Q: The target is Regulator of G-protein signaling 3: MEMFSRQQKQLLLLSFANVPSFLHRPTPEEALKWGDSLEKLLLHKYGLAAFRAFLRTEFSEENLEFWLACEEFKKIKSQSKMVSKAKKIFAEYIAIQSCKEVNLDSYTREHTKENLQNITRSCFDLAQKRIYGLMEKDSYPRFLRSDLYLDIINQKKGSSPL

The starting design is an antibody Fv: VH: QVQLVQSGAEVKKPGASVKVSCKASGYTSDKLGVSWVRQAPGQGIEWMGWIRPYDGKTNYAQKVQGRVTMTTDRSTSTAYMDLRSLRSDDTAVYYCARKYYDESSDGDYYKDKLVWGQGTTVTVSS VL: DVVMTQSPLSLPVTLGQPASISCRSSQSLLYLGLITFLNWFQQRPGQSPRRLIYKASNRDSGVPDRFSGSGSGTDFTLKISRVEAEDVGFYYCMQSLERPLTFGGGTKVEIK

The two are predicted to dock like this:
Amino acid sequence: MEMFSRQQKQLLLLSFANVPSFLHRPTPEEALKWGDSLEKLLLHKYGLAAFRAFLRTEFSEENLEFWLACEEFKKIKSQSKMVSKAKKIFAEYIAIQSCKEVNLDSYTREHTKENLQNITRSCFDLAQKRIYGLMEKDSYPRFLRSDLYLDIINQKKGSSPL
Amino acid sequence: QVQLVQSGAEVKKPGASVKVSCKASGYTSDKLGVSWVRQAPGQGIEWMGWIRPYDGKTNYAQKVQGRVTMTTDRSTSTAYMDLRSLRSDDTAVYYCARKYYDESSDGDYYKDKLVWGQGTTVTVSS
Amino acid sequence: DVVMTQSPLSLPVTLGQPASISCRSSQSLLYLGLITFLNWFQQRPGQSPRRLIYKASNRDSGVPDRFSGSGSGTDFTLKISRVEAEDVGFYYCMQSLERPLTFGGGTKVEIK
């Protein structure tokens, strides 16, 4: 009867919606530039996908997902959709014990909670900056030394680069 | 080299609690998570959950949600798994596992390694 | 939850002969076209699990080259090119794409 559950239907849709498998692979020269800054890494479509995959190996992908959600939020034109999205972002990433809670100090968390009373495009800016800094100091340096990144800049399985 | 040393075997009655420790020695990173799994006698391996030492964020498997608390003590490099309201089907060997990055090869490469504790046998019987 | 199905459950093998273990996941383990979150573990009698393979085909450090992993998407294989006496034990696949992390039911490798 129901050959496919709701979950199985989502799996079928996602099998063809796996966009990174269709991204143009970078040259080693392009990928080397990701070492200049986290900004350059995150602004490159393939670089972003690689970093996201790396963070998943460390169970810390929620930091990047939150940062991306904030970037998407700032592009919303409709006030009603912006309000709805802001509440979703807060509930998913900022609320204490949320399933994807990001690491924020208590001041930043309360400041963001207060911003929800008058939602603007900037309501997550402090939290977003905090999480960006966390990735820049922690995960990003490790990514640059991971076999994932080094395979991309060498275009093959790495021998010892020196 | 990194080693994970777990606390000794425990025998408990139904309804009791058990707290298993997992101490890291050698190189450690406070930022990488600790996973806990268990293996009942003659059975496969079941993931119980994970804790991030930096901020104590946890994810628990639904089967043990509400009965398990995972904590860390960063000053002693020790992770803890506290399982309450024990049942006979909680009888298992409990393992901690931790990722670390080994910098010893080539200088420019981190080698991803996964280290396991020796296991802690918990027996729940009346 | 992602279901991991292993076969066979028991695999008696003659020393020096190849062995092959299959694992199937209920969803694709390929993430963003870049990483396949499939791992293989060996558990010798009385010991902790040991990771053999990560990312479907990458051998962990110190793992003999007679062990190889292959596959993508939902179908994966662990091969031992020439079984040695020390290879006796249980083998598990594990997906690390989705939480909770889930293991296959295991395959017991034993010498005939």

How does it sit?

A: It lies across a largely helical surface. Light CDR-L1 covers target Y46 to T57, heavy CDR-H2 meets target F59 and E62, and heavy CDR-H3 reaches target R142, R145 and L150. Every structure and binding verdict here comes from computation, not experiment. Numbering is sequential along each chain, and antibody residues are marked heavy or light.

Q: The first design is heavy K99Y + heavy Y109S + light L32G. Heavy K99 hydrogen-bonds to the target's T57 backbone, heavy Y109 rests on L150, and light L32 on A49 and R52. Does this damage predicted binding?

A: It does, severely. No reliable pose emerges. Trimming two hydrophobic side chains while replacing a lysine probably removes too much support, though their shares can't be separated.

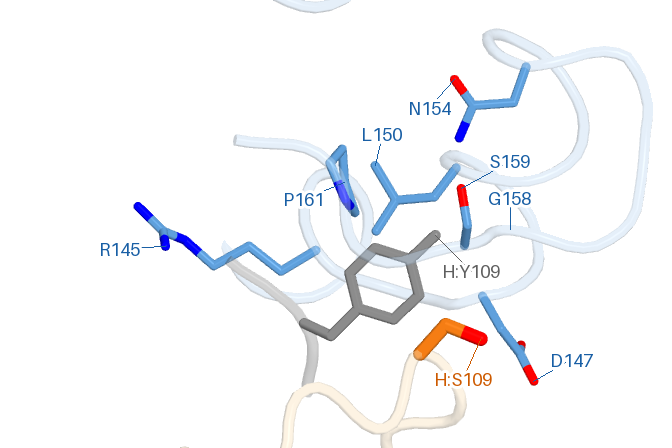
Heavy Y109S overlaid on the parent pose near target D147 and L150, with the old side chain gray, the new one orange and target residues blue. The close-ups each come from a single predicted structure, whose polar contacts are dashed; the text goes by what most predictions agree on, which may be fewer bonds.

Q: Take heavy Y110F + light G33L + light L97F. Heavy Y110 lies against target R142 and R145, light G33 grazes S21, and light L97 contacts R56. What's the predicted effect?

A: Negative. Both backbone hydrogen bonds, to target R145 and R56, survive, but packing on R142 and R56 goes, as does light E98's salt bridge to R56. Light L33 adds only a glancing touch. Looser contact with the arginines may be the cost.

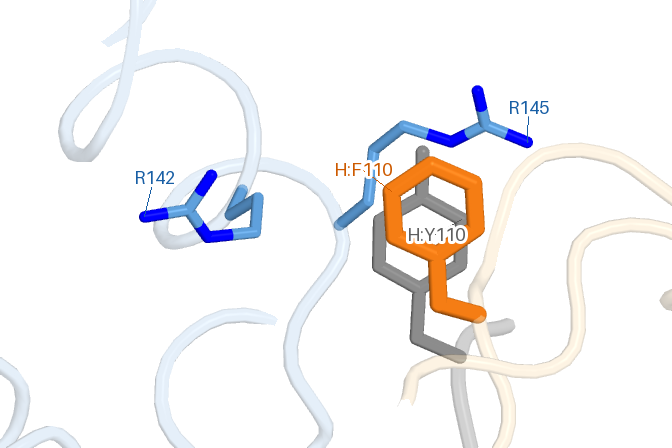
Heavy Y110F beside target R142 and R145.

Q: Heavy Y101 hydrogen-bonds to target E58 and packs against E58 and R142. Would heavy Y101L be a stronger or weaker predicted binder?

A: Neither; it's comparable, and the parent sequence stays. Leucine keeps R142 but gives up E58, suggesting the tyrosine's hydrogen bond is dispensable.

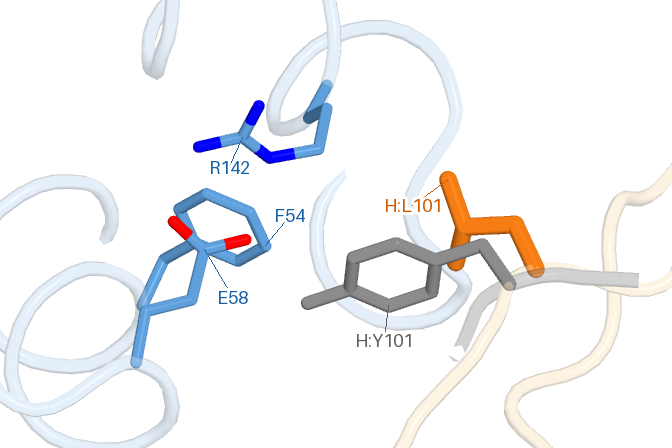
Heavy Y101L among target F54, E58 and R142.

Q: Light F37, in CDR-L1, presses on target R56 and T57. Does light F37V hurt?

A: It does; predicted binding suffers badly, and the model can't place the antibody with confidence. Valine is probably too short to fill the ring's space against that helix.

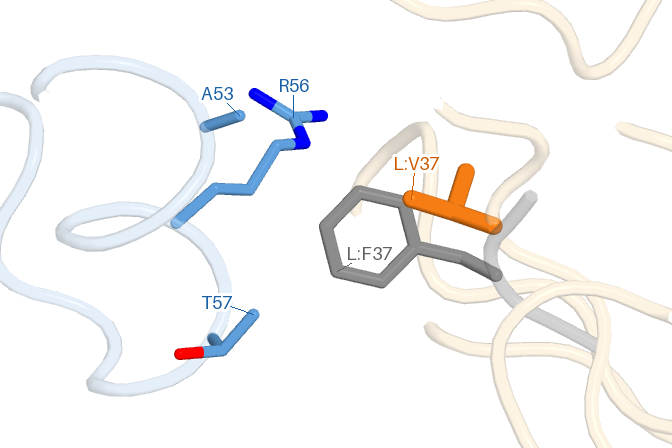
Light F37V near target A53, R56 and T57.

Q: Consider heavy K57Q + light Q27F + light F37Y. Heavy K57 hydrogen-bonds to the target's C99 backbone, light Q27 has no steady partner, and light F37 sits as before. What's the expected effect?

A: Strongly negative, with no dependable pose. The added hydroxyl may crowd light position 37, but either other substitution could be responsible.

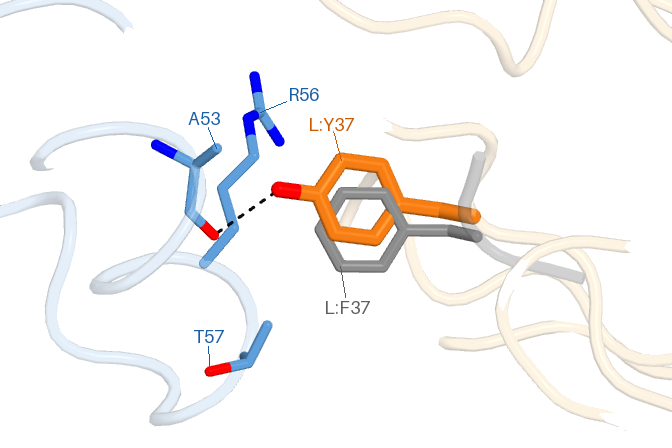
Light F37Y near target A53, R56 and T57.

Q: In heavy Y54H + heavy Y101K + light L97D, the old residues touch target N103, E58 and R142, and R56, respectively. Stronger or weaker?

A: Much weaker, by prediction, and the pose is unresolved. Two packing residues become charged, and a lysine near target R142 could be repelled, though nothing isolates that.

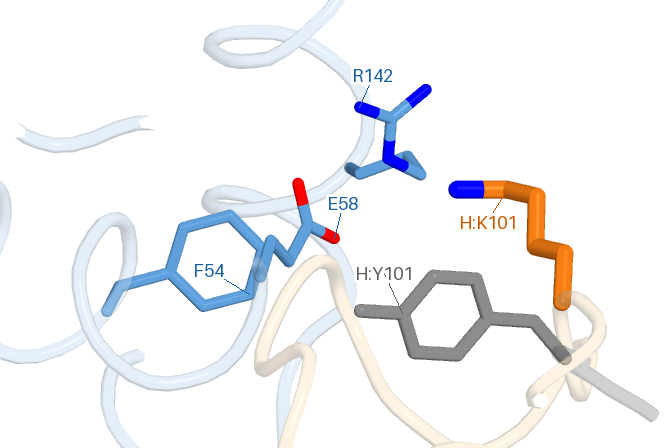
Heavy Y101K overlaid on the parent pose near target E58 and R142.

Q: Heavy L32 packs against target E58, heavy R52 pairs with E62, and heavy D108 skims R145. Is heavy L32I + heavy R52L + heavy D108N damaging?

A: It is; predicted binding suffers. Heavy I32 finds no steady contact, and heavy L52 cannot form the salt bridge. Heavy K57 takes over target E62 and CDR-H3 gains bonds to R145, but these apparently don't compensate.

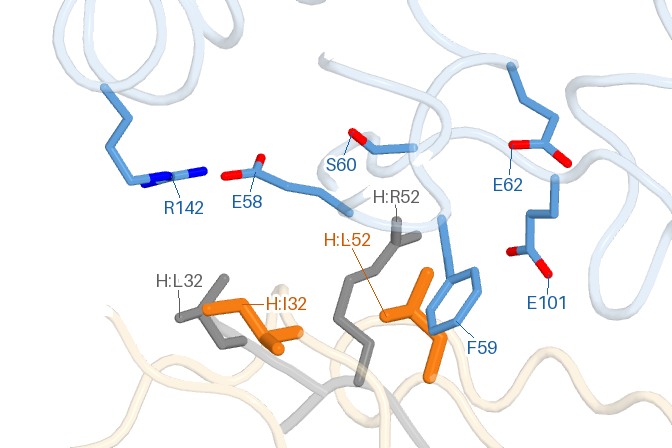
Heavy R52L and heavy L32I near target E58, F59 and E62.

Q: Heavy Y110 packs on target R142 and R145 and bonds to R145 backbone to backbone. What's the modelled effect of heavy Y110L?

A: Positive, and this becomes the parent sequence. Leucine keeps all those contacts, while heavy K57 gains a salt bridge to target E62 and a hydrogen bond to the E101 backbone. A smaller aliphatic side chain may fit the arginines' carbon stems better, though the local contacts don't show why.

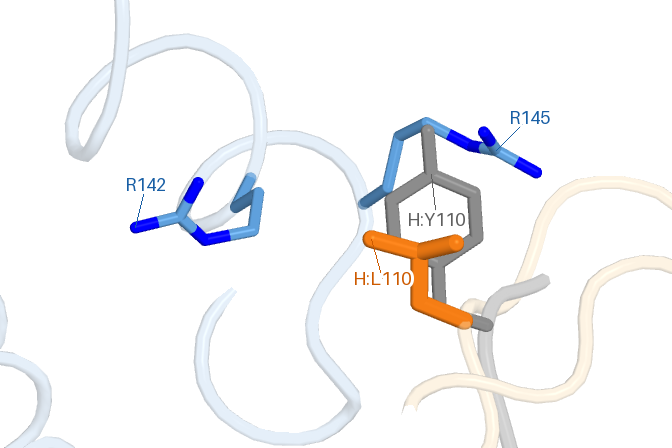
Heavy Y110L beside target R142 and R145.

Q: Now heavy L32I + heavy D108N + heavy Y109H. In this parent, heavy L32 touches target E58, heavy D108's backbone bonds to R145, and heavy Y109 lies on D147 and L150, hydrogen-bonding to D151 and N154. Stronger or weaker?

A: Stronger, as modelled, so all three carry forward. Heavy H109 hydrogen-bonds to target D147 and keeps L150, while light K55 loses its D147 salt bridge. Heavy I32 and N108 touch only lightly, and heavy G107 now bonds to R145. Histidine may suit this mixed acidic and hydrophobic spot, but the credit belongs to the set.

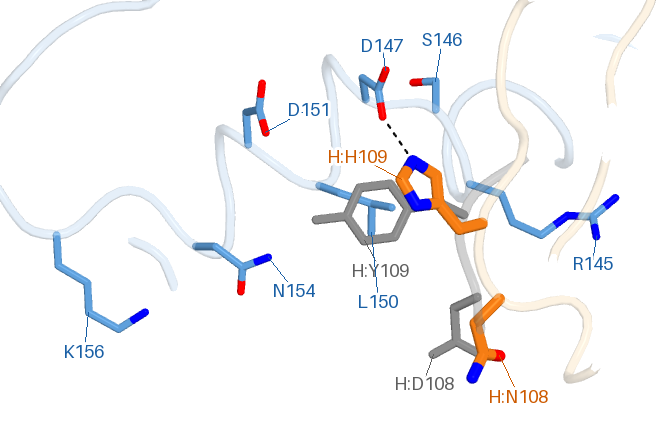
Heavy Y109H and heavy D108N near target R145, D147 and L150.

Q: Heavy K31 rests on target D138, heavy I32 brushes E58 and R142, and heavy L110 spans R142 and R145. Does heavy K31F + heavy I32P + heavy L110Y do harm?

A: It does; predicted binding falls. Heavy F31 loses contact and heavy P32 packs on target E58. Heavy Y110 adds a hydrogen bond to R145 but leaves R142. That fits a preference for leucine there, though CDR-H1 changes too.

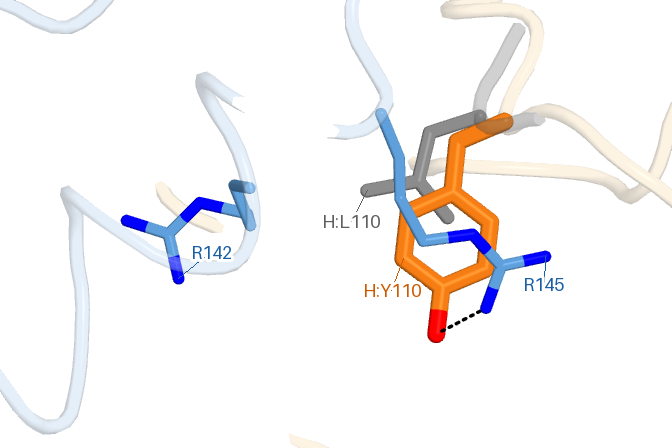
Heavy L110Y beside target R142 and R145.

Q: Light Y31 covers target R52, A53 and R56, light L34 covers Y46, A49, A50 and A53, and light I35 meets A53. What's the predicted effect of light Y31W + light L34T + light I35F?

A: Sharply negative, leaving no trustworthy pose. The target's alanines allow close approach, so two bulkier residues and a shorter, polar one probably spoil the fit.

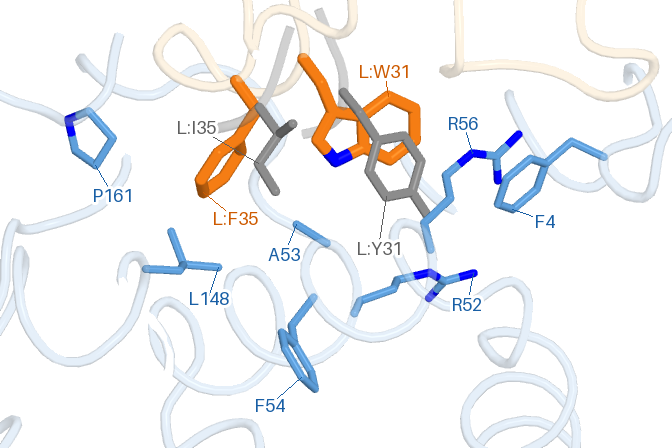
Light Y31W and light I35F overlaid on the parent pose near target R52, A53 and R56.

Q: Light L30 touches target L162, light L34 sits on that alanine patch, and light S96 grazes F59. Is light L30Y + light L34H + light S96D stronger or weaker?

A: Far weaker in the prediction. Light Y30 and D96 hold nothing steadily, and light H34 leaves the alanines for target R25 and Y46. The pose shifts, and light Y31 loses its packing on R56. A polar ring probably suits the patch poorly.

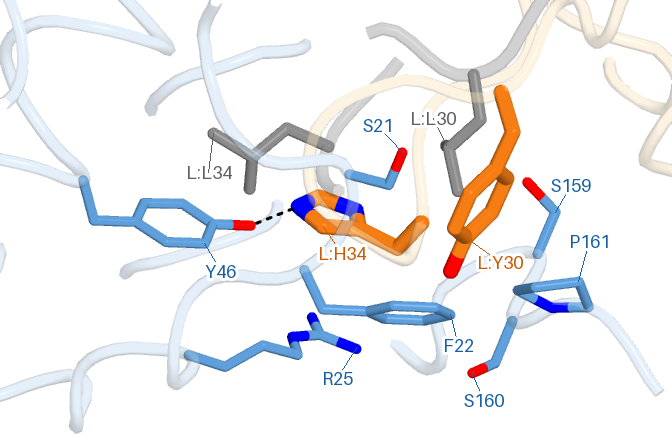
Light L34H and light L30Y near target R25 and Y46, with the old binder overlaid on the new pose.

Q: Heavy L110 has both its packing and its backbone bond to target R145. Does heavy L110P damage binding?

A: It does; predicted binding drops steeply. Proline merely skims target D147, and heavy G107 also loses R145. With no amide hydrogen and a constrained backbone, proline likely disrupts the loop's pairing with the target.

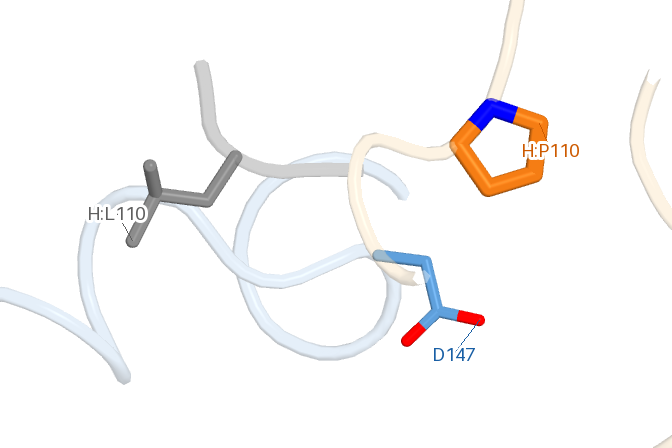
Heavy L110P near target D147, with the old binder overlaid on the new pose.

Q: Heavy N108D + heavy H109Y + heavy L110Y restores the original CDR-H3. Heavy N108 lightly touches target R145 and L150, heavy H109 holds D147 and L150, and heavy L110 holds both arginines. The expected effect?

A: Very negative. Heavy Y109 has no steady contact, and heavy Y110 keeps only packing on R145. Light K55 regains target D147, apparently to little benefit. The three newer residues seem to matter as a group.

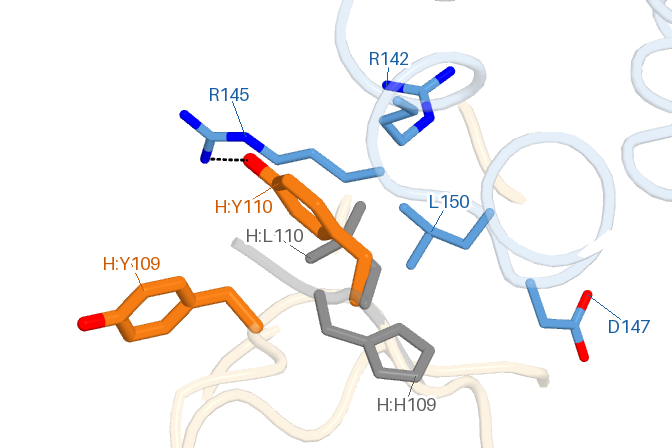
Heavy L110Y and heavy H109Y near target R142, R145, D147 and L150.

Q: Heavy K31 contacts target D138, heavy K99 bonds to the T57 backbone, and heavy D102 has no regular partner. Is heavy K31V + heavy K99R + heavy D102E stronger or weaker?

A: Stronger, by prediction, making it the parent sequence. Heavy R99 keeps the T57 bond, while heavy V31 and E102 make no steady contact. Elsewhere, light Y31 gains hydrogen bonds to target R56 and E61, and light R99 leaves F59. The benefit may be indirect; the substituted residues' contacts don't explain it.

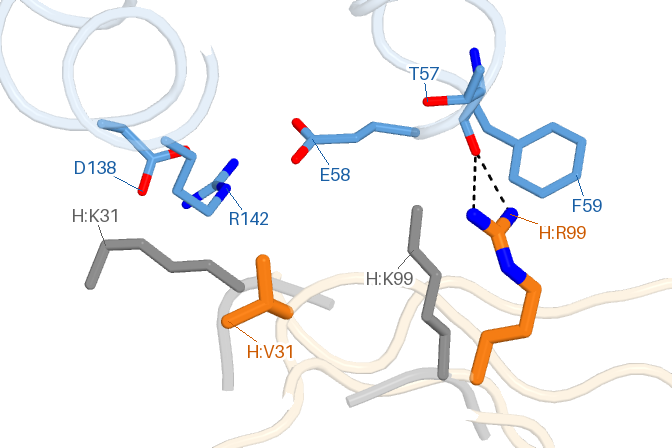
Heavy K99R and heavy K31V near target T57, E58 and D138.

Q: Light Y31 now hydrogen-bonds to target R52, R56 and E61, light L34 covers Y46 and the alanines, and light F37 meets R56 and T57. Does light Y31F + light L34M + light F37L hurt?

A: It does; predicted binding suffers greatly. Without the hydroxyl those hydrogen bonds vanish, methionine keeps only target A49 and A50, and leucine hardly reaches R56. The pose moves, and salt bridges to R56 and E62 break. Hydrophobicity alone seems insufficient here.

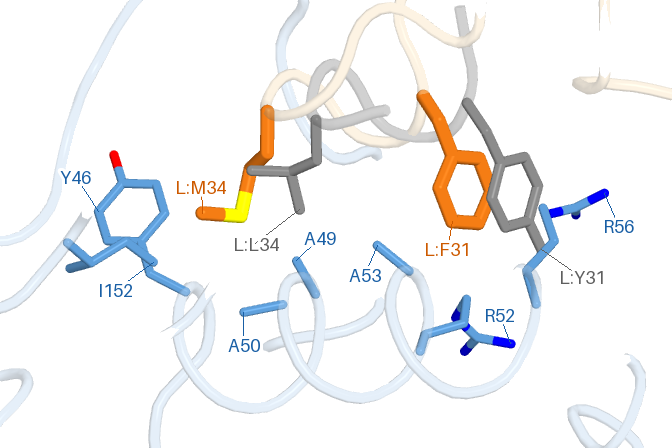
Light L34M and light Y31F near target A49, A50, R52 and R56.

Q: Heavy H109 holds target D147 and L150, while light L30 and R99 now lack steady partners. What's the predicted effect of heavy H109W + light L30S + light R99Y?

A: Negative. Tryptophan packs on target L150, K157 and P161 but abandons D147. Light Y99 gains F59, yet light Y31 loses its R56 hydrogen bond and E61 packing. The new packing probably doesn't repay the lost polar contacts.

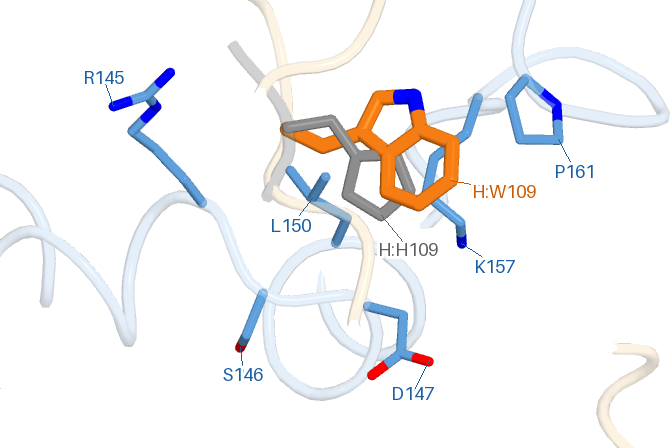
Heavy H109W near target D147, L150, K157 and P161.

Q: Which design is best overall?

A: The one carrying heavy K31V + L32I + K99R + D102E + D108N + Y109H + Y110L, with the light chain unchanged. It has a confident pose and is predicted to bind far better than the start.

Its sequence is: VH: QVQLVQSGAEVKKPGASVKVSCKASGYTSDVIGVSWVRQAPGQGIEWMGWIRPYDGKTNYAQKVQGRVTMTTDRSTSTAYMDLRSLRSDDTAVYYCARRYYEESSDGNHLKDKLVWGQGTTVTVSS VL: DVVMTQSPLSLPVTLGQPASISCRSSQSLLYLGLITFLNWFQQRPGQSPRRLIYKASNRDSGVPDRFSGSGSGTDFTLKISRVEAEDVGFYYCMQSLERPLTFGGGTKVEIK

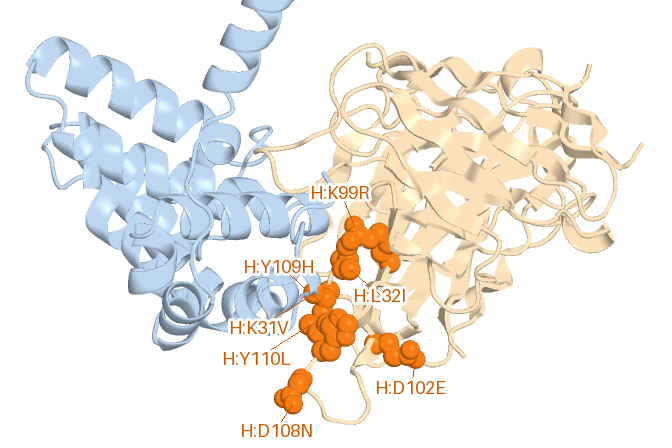
The final complex, with the target pale blue, the binder pale orange and side chains that differ from the start as orange spheres.

Q: What does this target want from a binder?

A: The predictions favor a closely fitted CDR-L1: light Y31 bonding to target R52, R56 and E61, light L34 and I35 on the alanine patch, and light F37 against R56 and T57. They also favor keeping light L97 and E98 at target R56, heavy W50 on F59, and basic heavy R52 and K57 at E62.

In CDR-H3 they favor leucine at heavy 110, packing on target R142 and R145 with its backbone bond intact. The best design also has histidine at heavy 109 for target D147 and arginine at heavy 99 for the T57 backbone, though neither is tested alone. Heavy 101 accepts tyrosine or leucine.

The clearest things to avoid are valine at light 37 and proline at heavy 110. Combinations that reshape CDR-L1's contact residues or put aromatics at heavy 110 are also predicted to bind worse.